Minibinder mutations against a Hyphomicrobium phosphopantetheine-binding protein

The target was a phosphopantetheine-binding protein from Hyphomicrobium. Its site was a mostly helical surface, with exposed hydrophobic side chains bordered by acidic residues and loops.

Target sequence: MASTFETVAGIISSASDIPLERITPDSHVMKDLEVDSLSFLDITFEIDQKFGIQLPVEEWLAAVNEGKANGADYFVLRNLCTQIDGLRAPATV

Starting binder, a helical design of 87 residues: SEREQARHYLRLFRFILGRLIEQIERLRKRVSGELAEEAESILATLRSARAVVEELQKEPDVSIAEVRKLRGSVDREKIKRFHKAVQ

Predicted starting complex, target first:
Amino acid sequence: MASTFETVAGIISSASDIPLERITPDSHVMKDLEVDSLSFLDITFEIDQKFGIQLPVEEWLAAVNEGKANGADYFVLRNLCTQIDGLRAPATV
Amino acid sequence: SEREQARHYLRLFRFILGRLIEQIERLRKRVSGELAEEAESILATLRSARAVVEELQKEPDVSIAEVRKLRGSVDREKIKRFHKAVQ
């Protein structure tokens, strides 16, 4: 079974021109990988679909823009994966 | 649910389209000739997509497939090339 990171890295690589080899747990999606706005939308959508969640990206971006949060806490991949894991409901079936 | 995910994606897509439209509008004011024509072409596409998103947001049973089709109508590479050309 692929880890959360492996799944997310695959989604990013598929939605952008970024080779899988460049994607590490320490990569910042926008700053390090330079993902554009539409690619970021596509990545977010695929993550939501794959994990059955709704990433609150609008809230994260607002908080970062207002100086209330550090973008790395959301957009560095190991932290994004922690957010994803925290949003996944325990199995209910 | 799929319906809830489709609605969430539509909201995010509308947010991104709005930001892109504002960005391209600012760049349009600073370019002329072929770049101005390209900016207008991109704006037409983005505004059309936003209008369709707004119509889909009114539908009680929008599907993921419909949302994916709409996303595919916006050419990311054309916008990327325009940004590079303006730099």
């Amino acid at each position: 079974m692929a880890s959360t990171f492996e799944t997310v890295a695959g989604i990013i690589s598929s939605a952008s021109d970024i080779p899988l080899e460049r994607i590490t747990p320490d990569s910042h999606v926008m700053k390090d990988l330079e993902v554009d706005s539409l690619s970021f939308l596509d990545i977010t959508f695929e993550i939501d679909q794959k994990f059955g969640i709704q990433l609150p990206v609008e809230e994260w971006l607002a908080a970062v823009n207002e100086g209330k949060a550090n973008g790395a806490d959301y957009f560095v991949l190991r932290n994004l994966c922690t957010q994803i894991d925290g949003l996944r409901a325990p199995a209910t079936v | 649910s799929e319906r809830e995910q489709a609605r969430h994606y539509l909201r995010l897509f509308r947010f991104i389209l709005g930001r892109l439209i504002e960005q391209i509008e600012r760049l349009r004011k600073r370019v002329s000739g072929e770049l101005a024509e390209e900016a207008e072409s991109i704006l037409a596409t983005l505004r059309s997509a936003r209008a369709v998103v707004e119509e889909l947001q009114k539908e009680p049973d929008v599907s993921i497939a419909e949302v994916r089709k709409l996303r595919g109508s916006v050419d990311r590479e054309k916008i990327k090339r325009f940004h590079k050309a303006v730099q």

All structures and binding changes were computed rather than measured, and reflect how favorably each mutant's predicted interface was judged. Each mutant was made from the running best, initially the starting binder, and compared with it.

Mutant 1. R71Q changed a residue in the binder's third helix that lay against target L38 and formed a salt bridge with target D42. The mutant was predicted to be on par with the running best and was not kept. The glutamine touched target L41 instead. The lost salt bridge may have mattered little because binder R76 still paired with target D42.

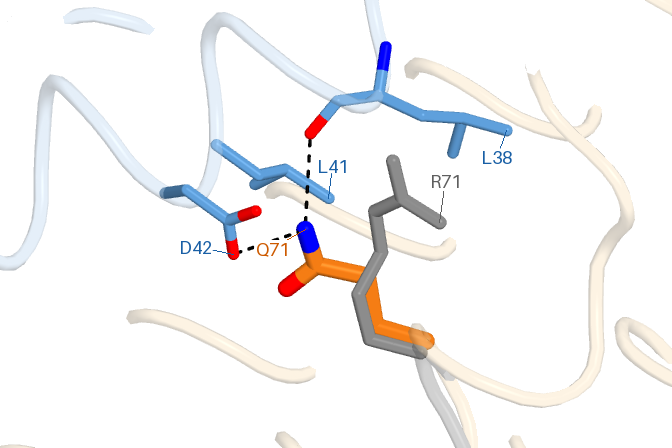
R71Q near target L38, L41 and D42, with the old binder laid onto the new pose, the old side chain gray, the new one orange and target residues blue. The close-ups each come from a single predicted structure, whose polar contacts are dashed; the text goes by what most predictions agree on, which may be fewer bonds.

Mutant 2. I16Y replaced an isoleucine in the binder's first helix that touched target S37 and L41. The modelled grip on the target neither tightened nor loosened, so isoleucine stayed. The tyrosine reached target F40, L41 and V57, while binder Q5 and H8 lost hydrogen bonds. The new packing and those losses may have cancelled out.

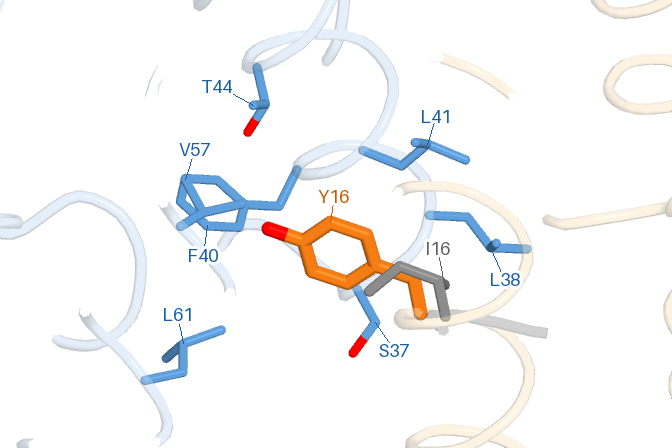
I16Y among target S37, F40, L41 and V57.

Mutant 3. Y9K and L12V came together in the first helix, where the tyrosine had rested on target L41 and F45, and the leucine on target L41 and T44. The pair was predicted to improve binding and was carried forward. Binder K9 lay along target T44 and F45 and formed a salt bridge with D48, while binder V12 met target L41, V57 and E58. Binder H8 also gained a hydrogen bond to the target backbone at V57. Both charge pairing and a closer fit may have helped, but neither mutation was tested alone.

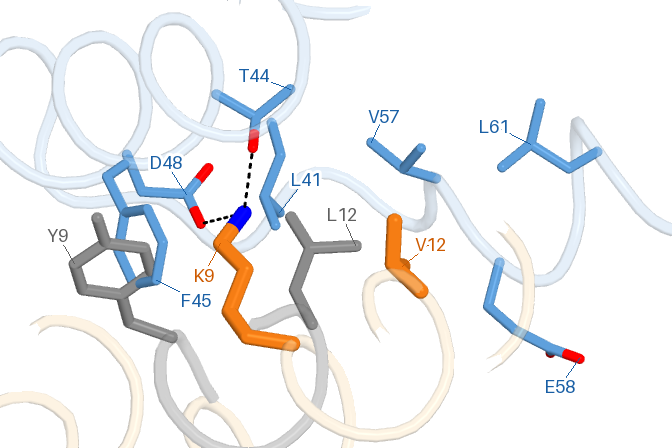
Y9K and L12V with target L41, T44, F45, D48, V57 and E58.

Mutant 4. E4A shortened a residue near the start of the first helix that only grazed target Q54. With it installed, the binder was expected to be equivalent, and the running best was unchanged. The alanine made the same marginal contact, suggesting that this position contributed little to the interface.

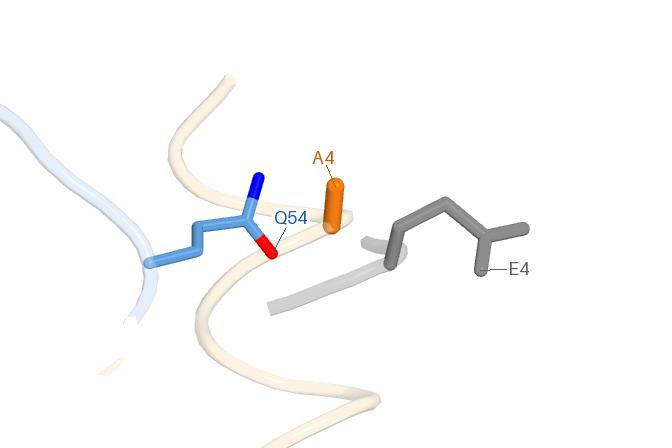
E4A beside target Q54.

Mutant 5. H8L replaced a first-helix histidine that hydrogen-bonded to the target backbone at L55 and V57 and touched target P56 and E58. The result was predicted to be a poorer binder than the running best and was dropped. The leucine only brushed target E58. Its side chain cannot form hydrogen bonds, which probably made it a poor partner for this exposed backbone.

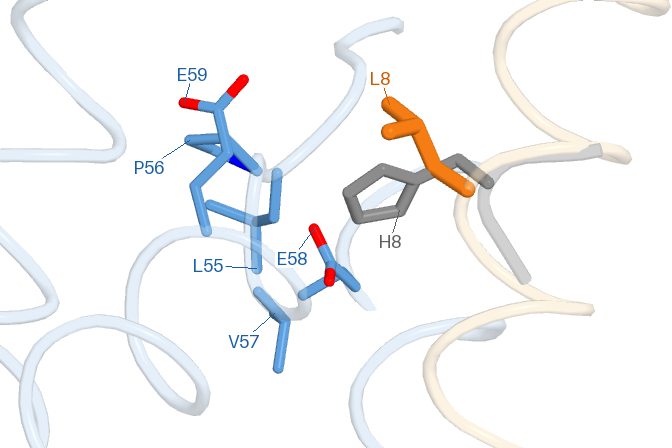
H8L alongside target L55, P56, V57 and E58.

Mutant 6. S1V changed the binder's first residue, which scarcely reached target Q54, and V12F enlarged the valine seated against target L41, V57 and E58. The predicted grip loosened greatly, and neither mutation was kept. The phenylalanine contacted target F40, L41, V57 and L61, but binder H8 lost both hydrogen bonds to the target backbone. Binder V1 remained peripheral, so the bulky ring shifting the helix seemed the likelier cause, although it was not isolated.

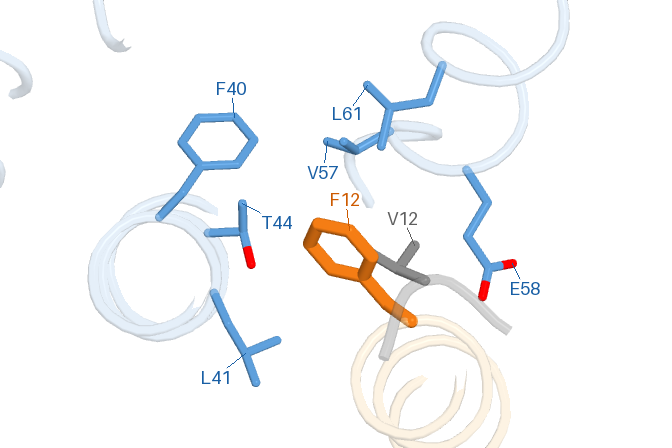
V12F among target F40, L41, V57 and L61.

Mutant 7. V12I lengthened the same valine, and R19L replaced a first-helix arginine in faint contact with target N65. Together they weakened computed binding and were discarded. The isoleucine retained the valine's three partners, while the leucine found no consistent contact. Binder H8 lost its hydrogen bond to target V57, and binder R68 lost one to target Q49. Extra bulk at position 12 or less positive charge near an acidic target could each have contributed.

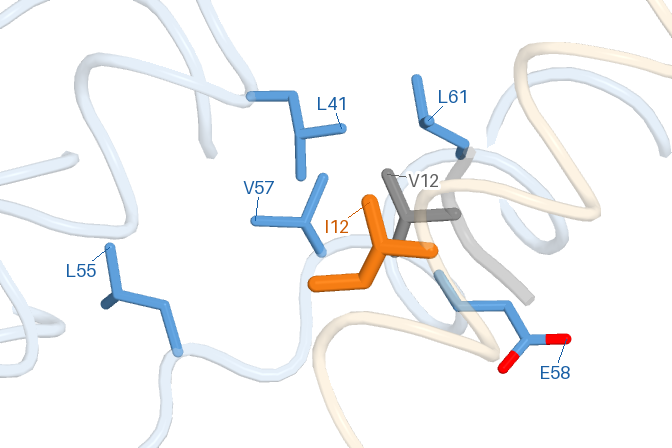
V12I with target L41, V57 and E58.

Mutant 8. R11K exchanged a first-helix arginine that both lay against target E58 and formed a salt bridge with it. With lysine installed, the binder was expected to be inferior, so arginine was retained. The lysine still touched target E58 but made no salt bridge, and binder H8 lost its hydrogen bond to target V57. Charge alone was apparently insufficient, perhaps because the pairing needed arginine's longer reach and broad guanidinium group.

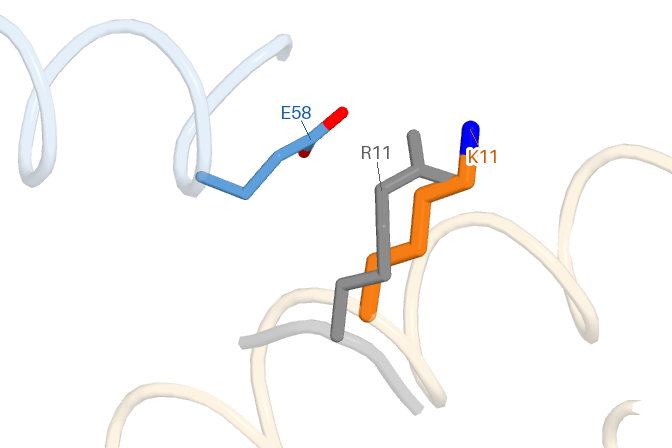
R11K beside target E58.

Mutant 9. Q5M replaced a glutamine early in the first helix that rested on target Q54. The mutant was predicted to be a better binder and became the running best. The methionine touched both target D48 and Q54. Nearby, binder H8 traded its hydrogen bond to target V57 for one to D48, and binder K9 gained one to the backbone of target F45. The flexible, nonpolar side chain may have helped this end of the helix settle against the target.

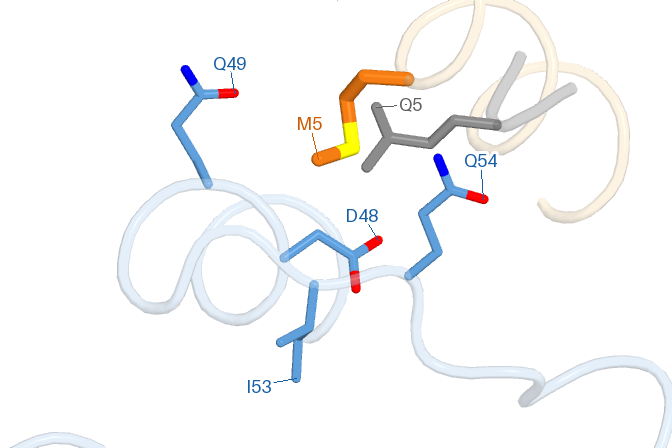
Q5M near target D48, Q49, I53 and Q54.

Mutant 10. R11G removed the binder side chain that formed the salt bridge with target E58. The modelled grip loosened sharply, and the mutation was dropped. The glycine hardly reached that glutamate, and binder H8 and K9 lost their newly gained hydrogen bonds, although K9 regained its salt bridge with target D48. The missing charge pair at position 11 was a likely cause, possibly compounded by glycine's low helix propensity.

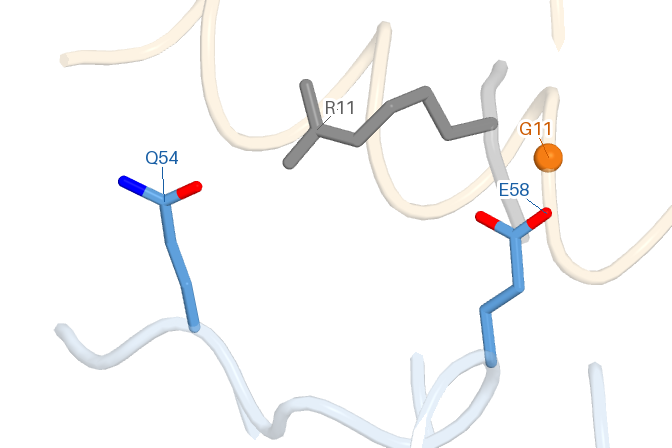
R11G with target Q54 and E58.

Mutant 11. F13I and L20Y changed two hydrophobic residues in the first helix, which touched target L41 and L38, respectively. The pair was predicted to weaken binding greatly and was not kept. The binder could not be placed reliably on the target, so no new contacts could explain the result. Reshaping the hydrophobic face may have spoiled its fit, with either or both mutations responsible.

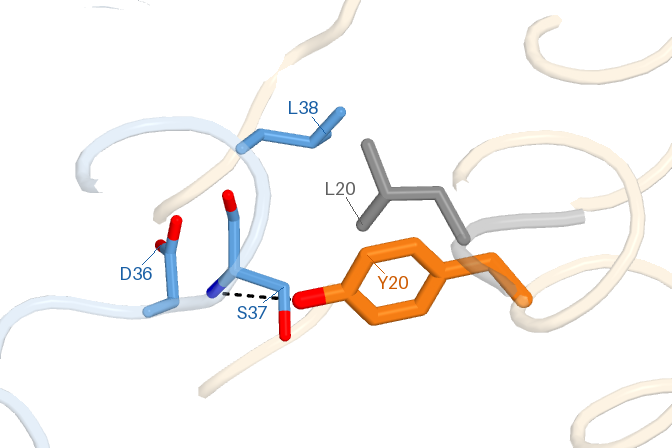
L20Y near target D36, S37 and L38.

Mutant 12. R76Y replaced an arginine in the binder's fourth helix that touched target L38 and S39 and formed a salt bridge with D42. With tyrosine installed, the binder was expected to be far inferior, and the running best stood. The ring lay against target D36 and L38, and the salt bridge disappeared. A neutral aromatic side chain was probably a poor substitute for a positive one near two target aspartates.

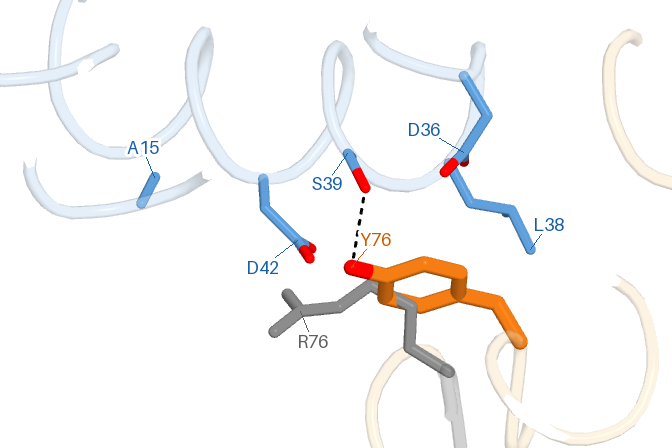
R76Y among target D36, L38, S39 and D42.

Mutant 13. R76K changed the same arginine, which faced target L38, S39 and D42. The mutant was predicted to bind better than the running best and took its place. The lysine preserved the salt bridge with target D42 and the contact with L38, and added hydrogen bonds to target S39 and the backbone of A15. Binder R71 also gained contact with target F45. Lysine's compact charged tip may have fitted this cluster of oxygen atoms more easily.

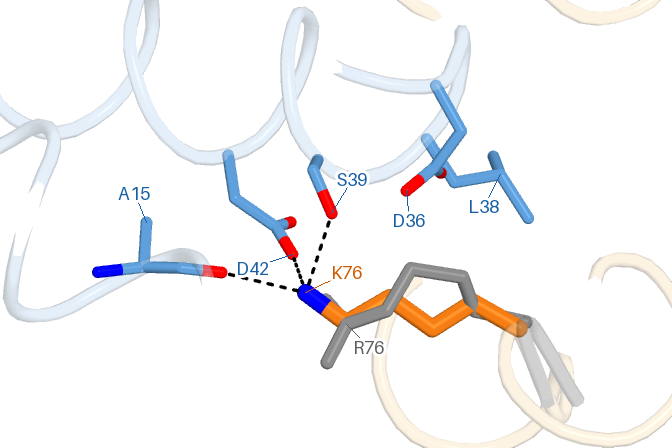
R76K among target A15, L38, S39 and D42.

Mutant 14. V12D and F13N altered neighboring binder residues that both touched target L41, with the valine also meeting target V57. The computed grip loosened greatly, and both mutations were rejected. No dependable bound arrangement emerged. Burying polar groups against a hydrophobic patch and adding negative charge near an acidic surface were plausible penalties, but the two mutations could not be separated.

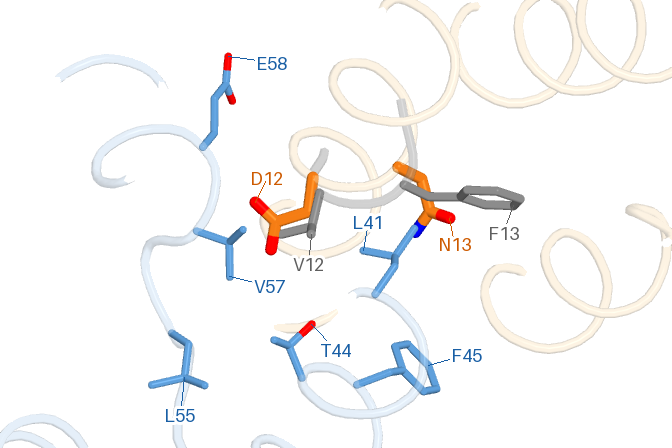
V12D and F13N with target L41, T44, V57 and E58.

Mutant 15. I16L moved the branch point of a binder side chain that contacted target S37, F40 and L41. It weakened predicted binding, so isoleucine remained. The leucine held on to target L41 and reached L61, but lost S37 and F40. Since tyrosine had been tolerated in an earlier background, shape seemed more important than size: both isoleucine and tyrosine reached at least one of those two lost partners.

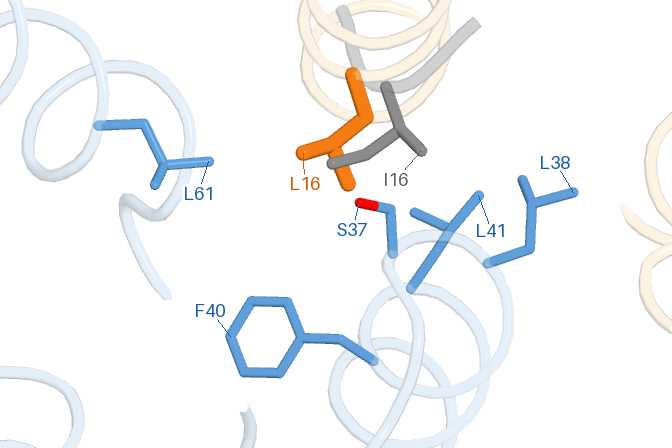
I16L among target S37, F40, L41 and L61.

Mutant 16. R11G was tried again, now in the binder carrying K76, where R11 still paired with target E58. With glycine installed, the binder was expected to be far inferior and was not kept. The salt bridge vanished as before, and binder M5 and H8 lost interactions with target D48. The gain at position 76 apparently could not compensate for losing this arginine.

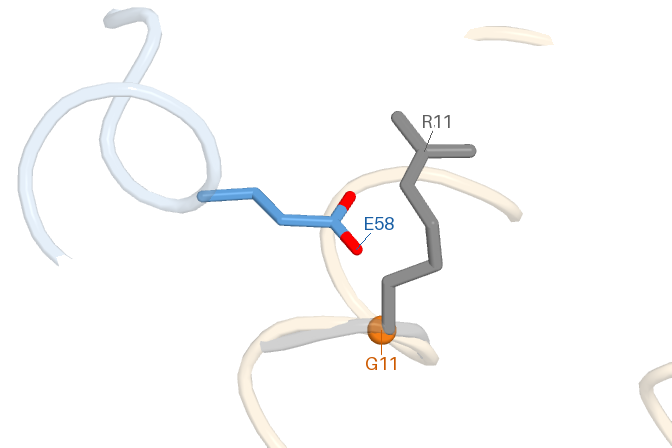
R11G beside target E58, with the old binder laid onto the new pose.

The best design overall was mutant 13, which carried Q5M, Y9K, L12V and R76K. It was predicted to bind far better than the starting binder, and its interface was modelled with confidence.

Final sequence: SEREMARHKLRVFRFILGRLIEQIERLRKRVSGELAEEAESILATLRSARAVVEELQKEPDVSIAEVRKLRGSVDKEKIKRFHKAVQ

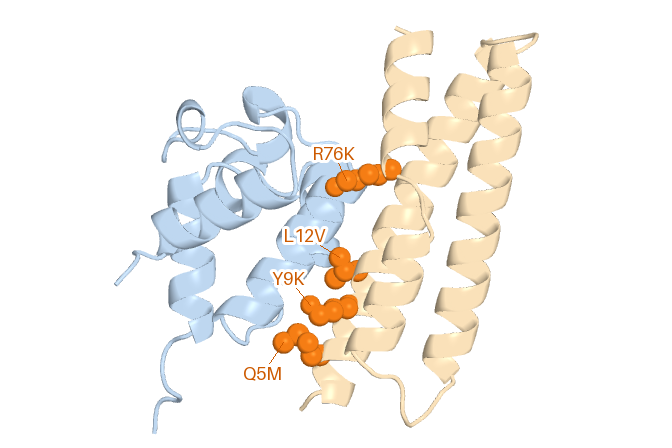
The whole final complex, with the target pale blue, the binder pale orange and side chains that differ from the start shown as orange spheres.

The predictions favored a hydrophobic face on the binder's first helix, with V12, F13, I16 and L20 covering target L38, F40, L41 and V57. Evidence for positions 12, 13 and 20 came only from double mutants. Toward the start of that helix, they favored methionine at position 5 for packing and histidine at position 8 for hydrogen bonding. Around the hydrophobic patch, they favored specific positive side chains: arginine at 11 for target E58 and lysine at 76 for target D42, along with lysine at 9, which was tested only together with V12.

Binder positions 4 and 71 tolerated the substitutions tried. The changes to avoid, according to the predictions, were leucine at 8 or 16, lysine or glycine at 11, and tyrosine at 76, as well as the combinations that enlarged V12, reshaped F13 and L20, or made positions 12 and 13 polar.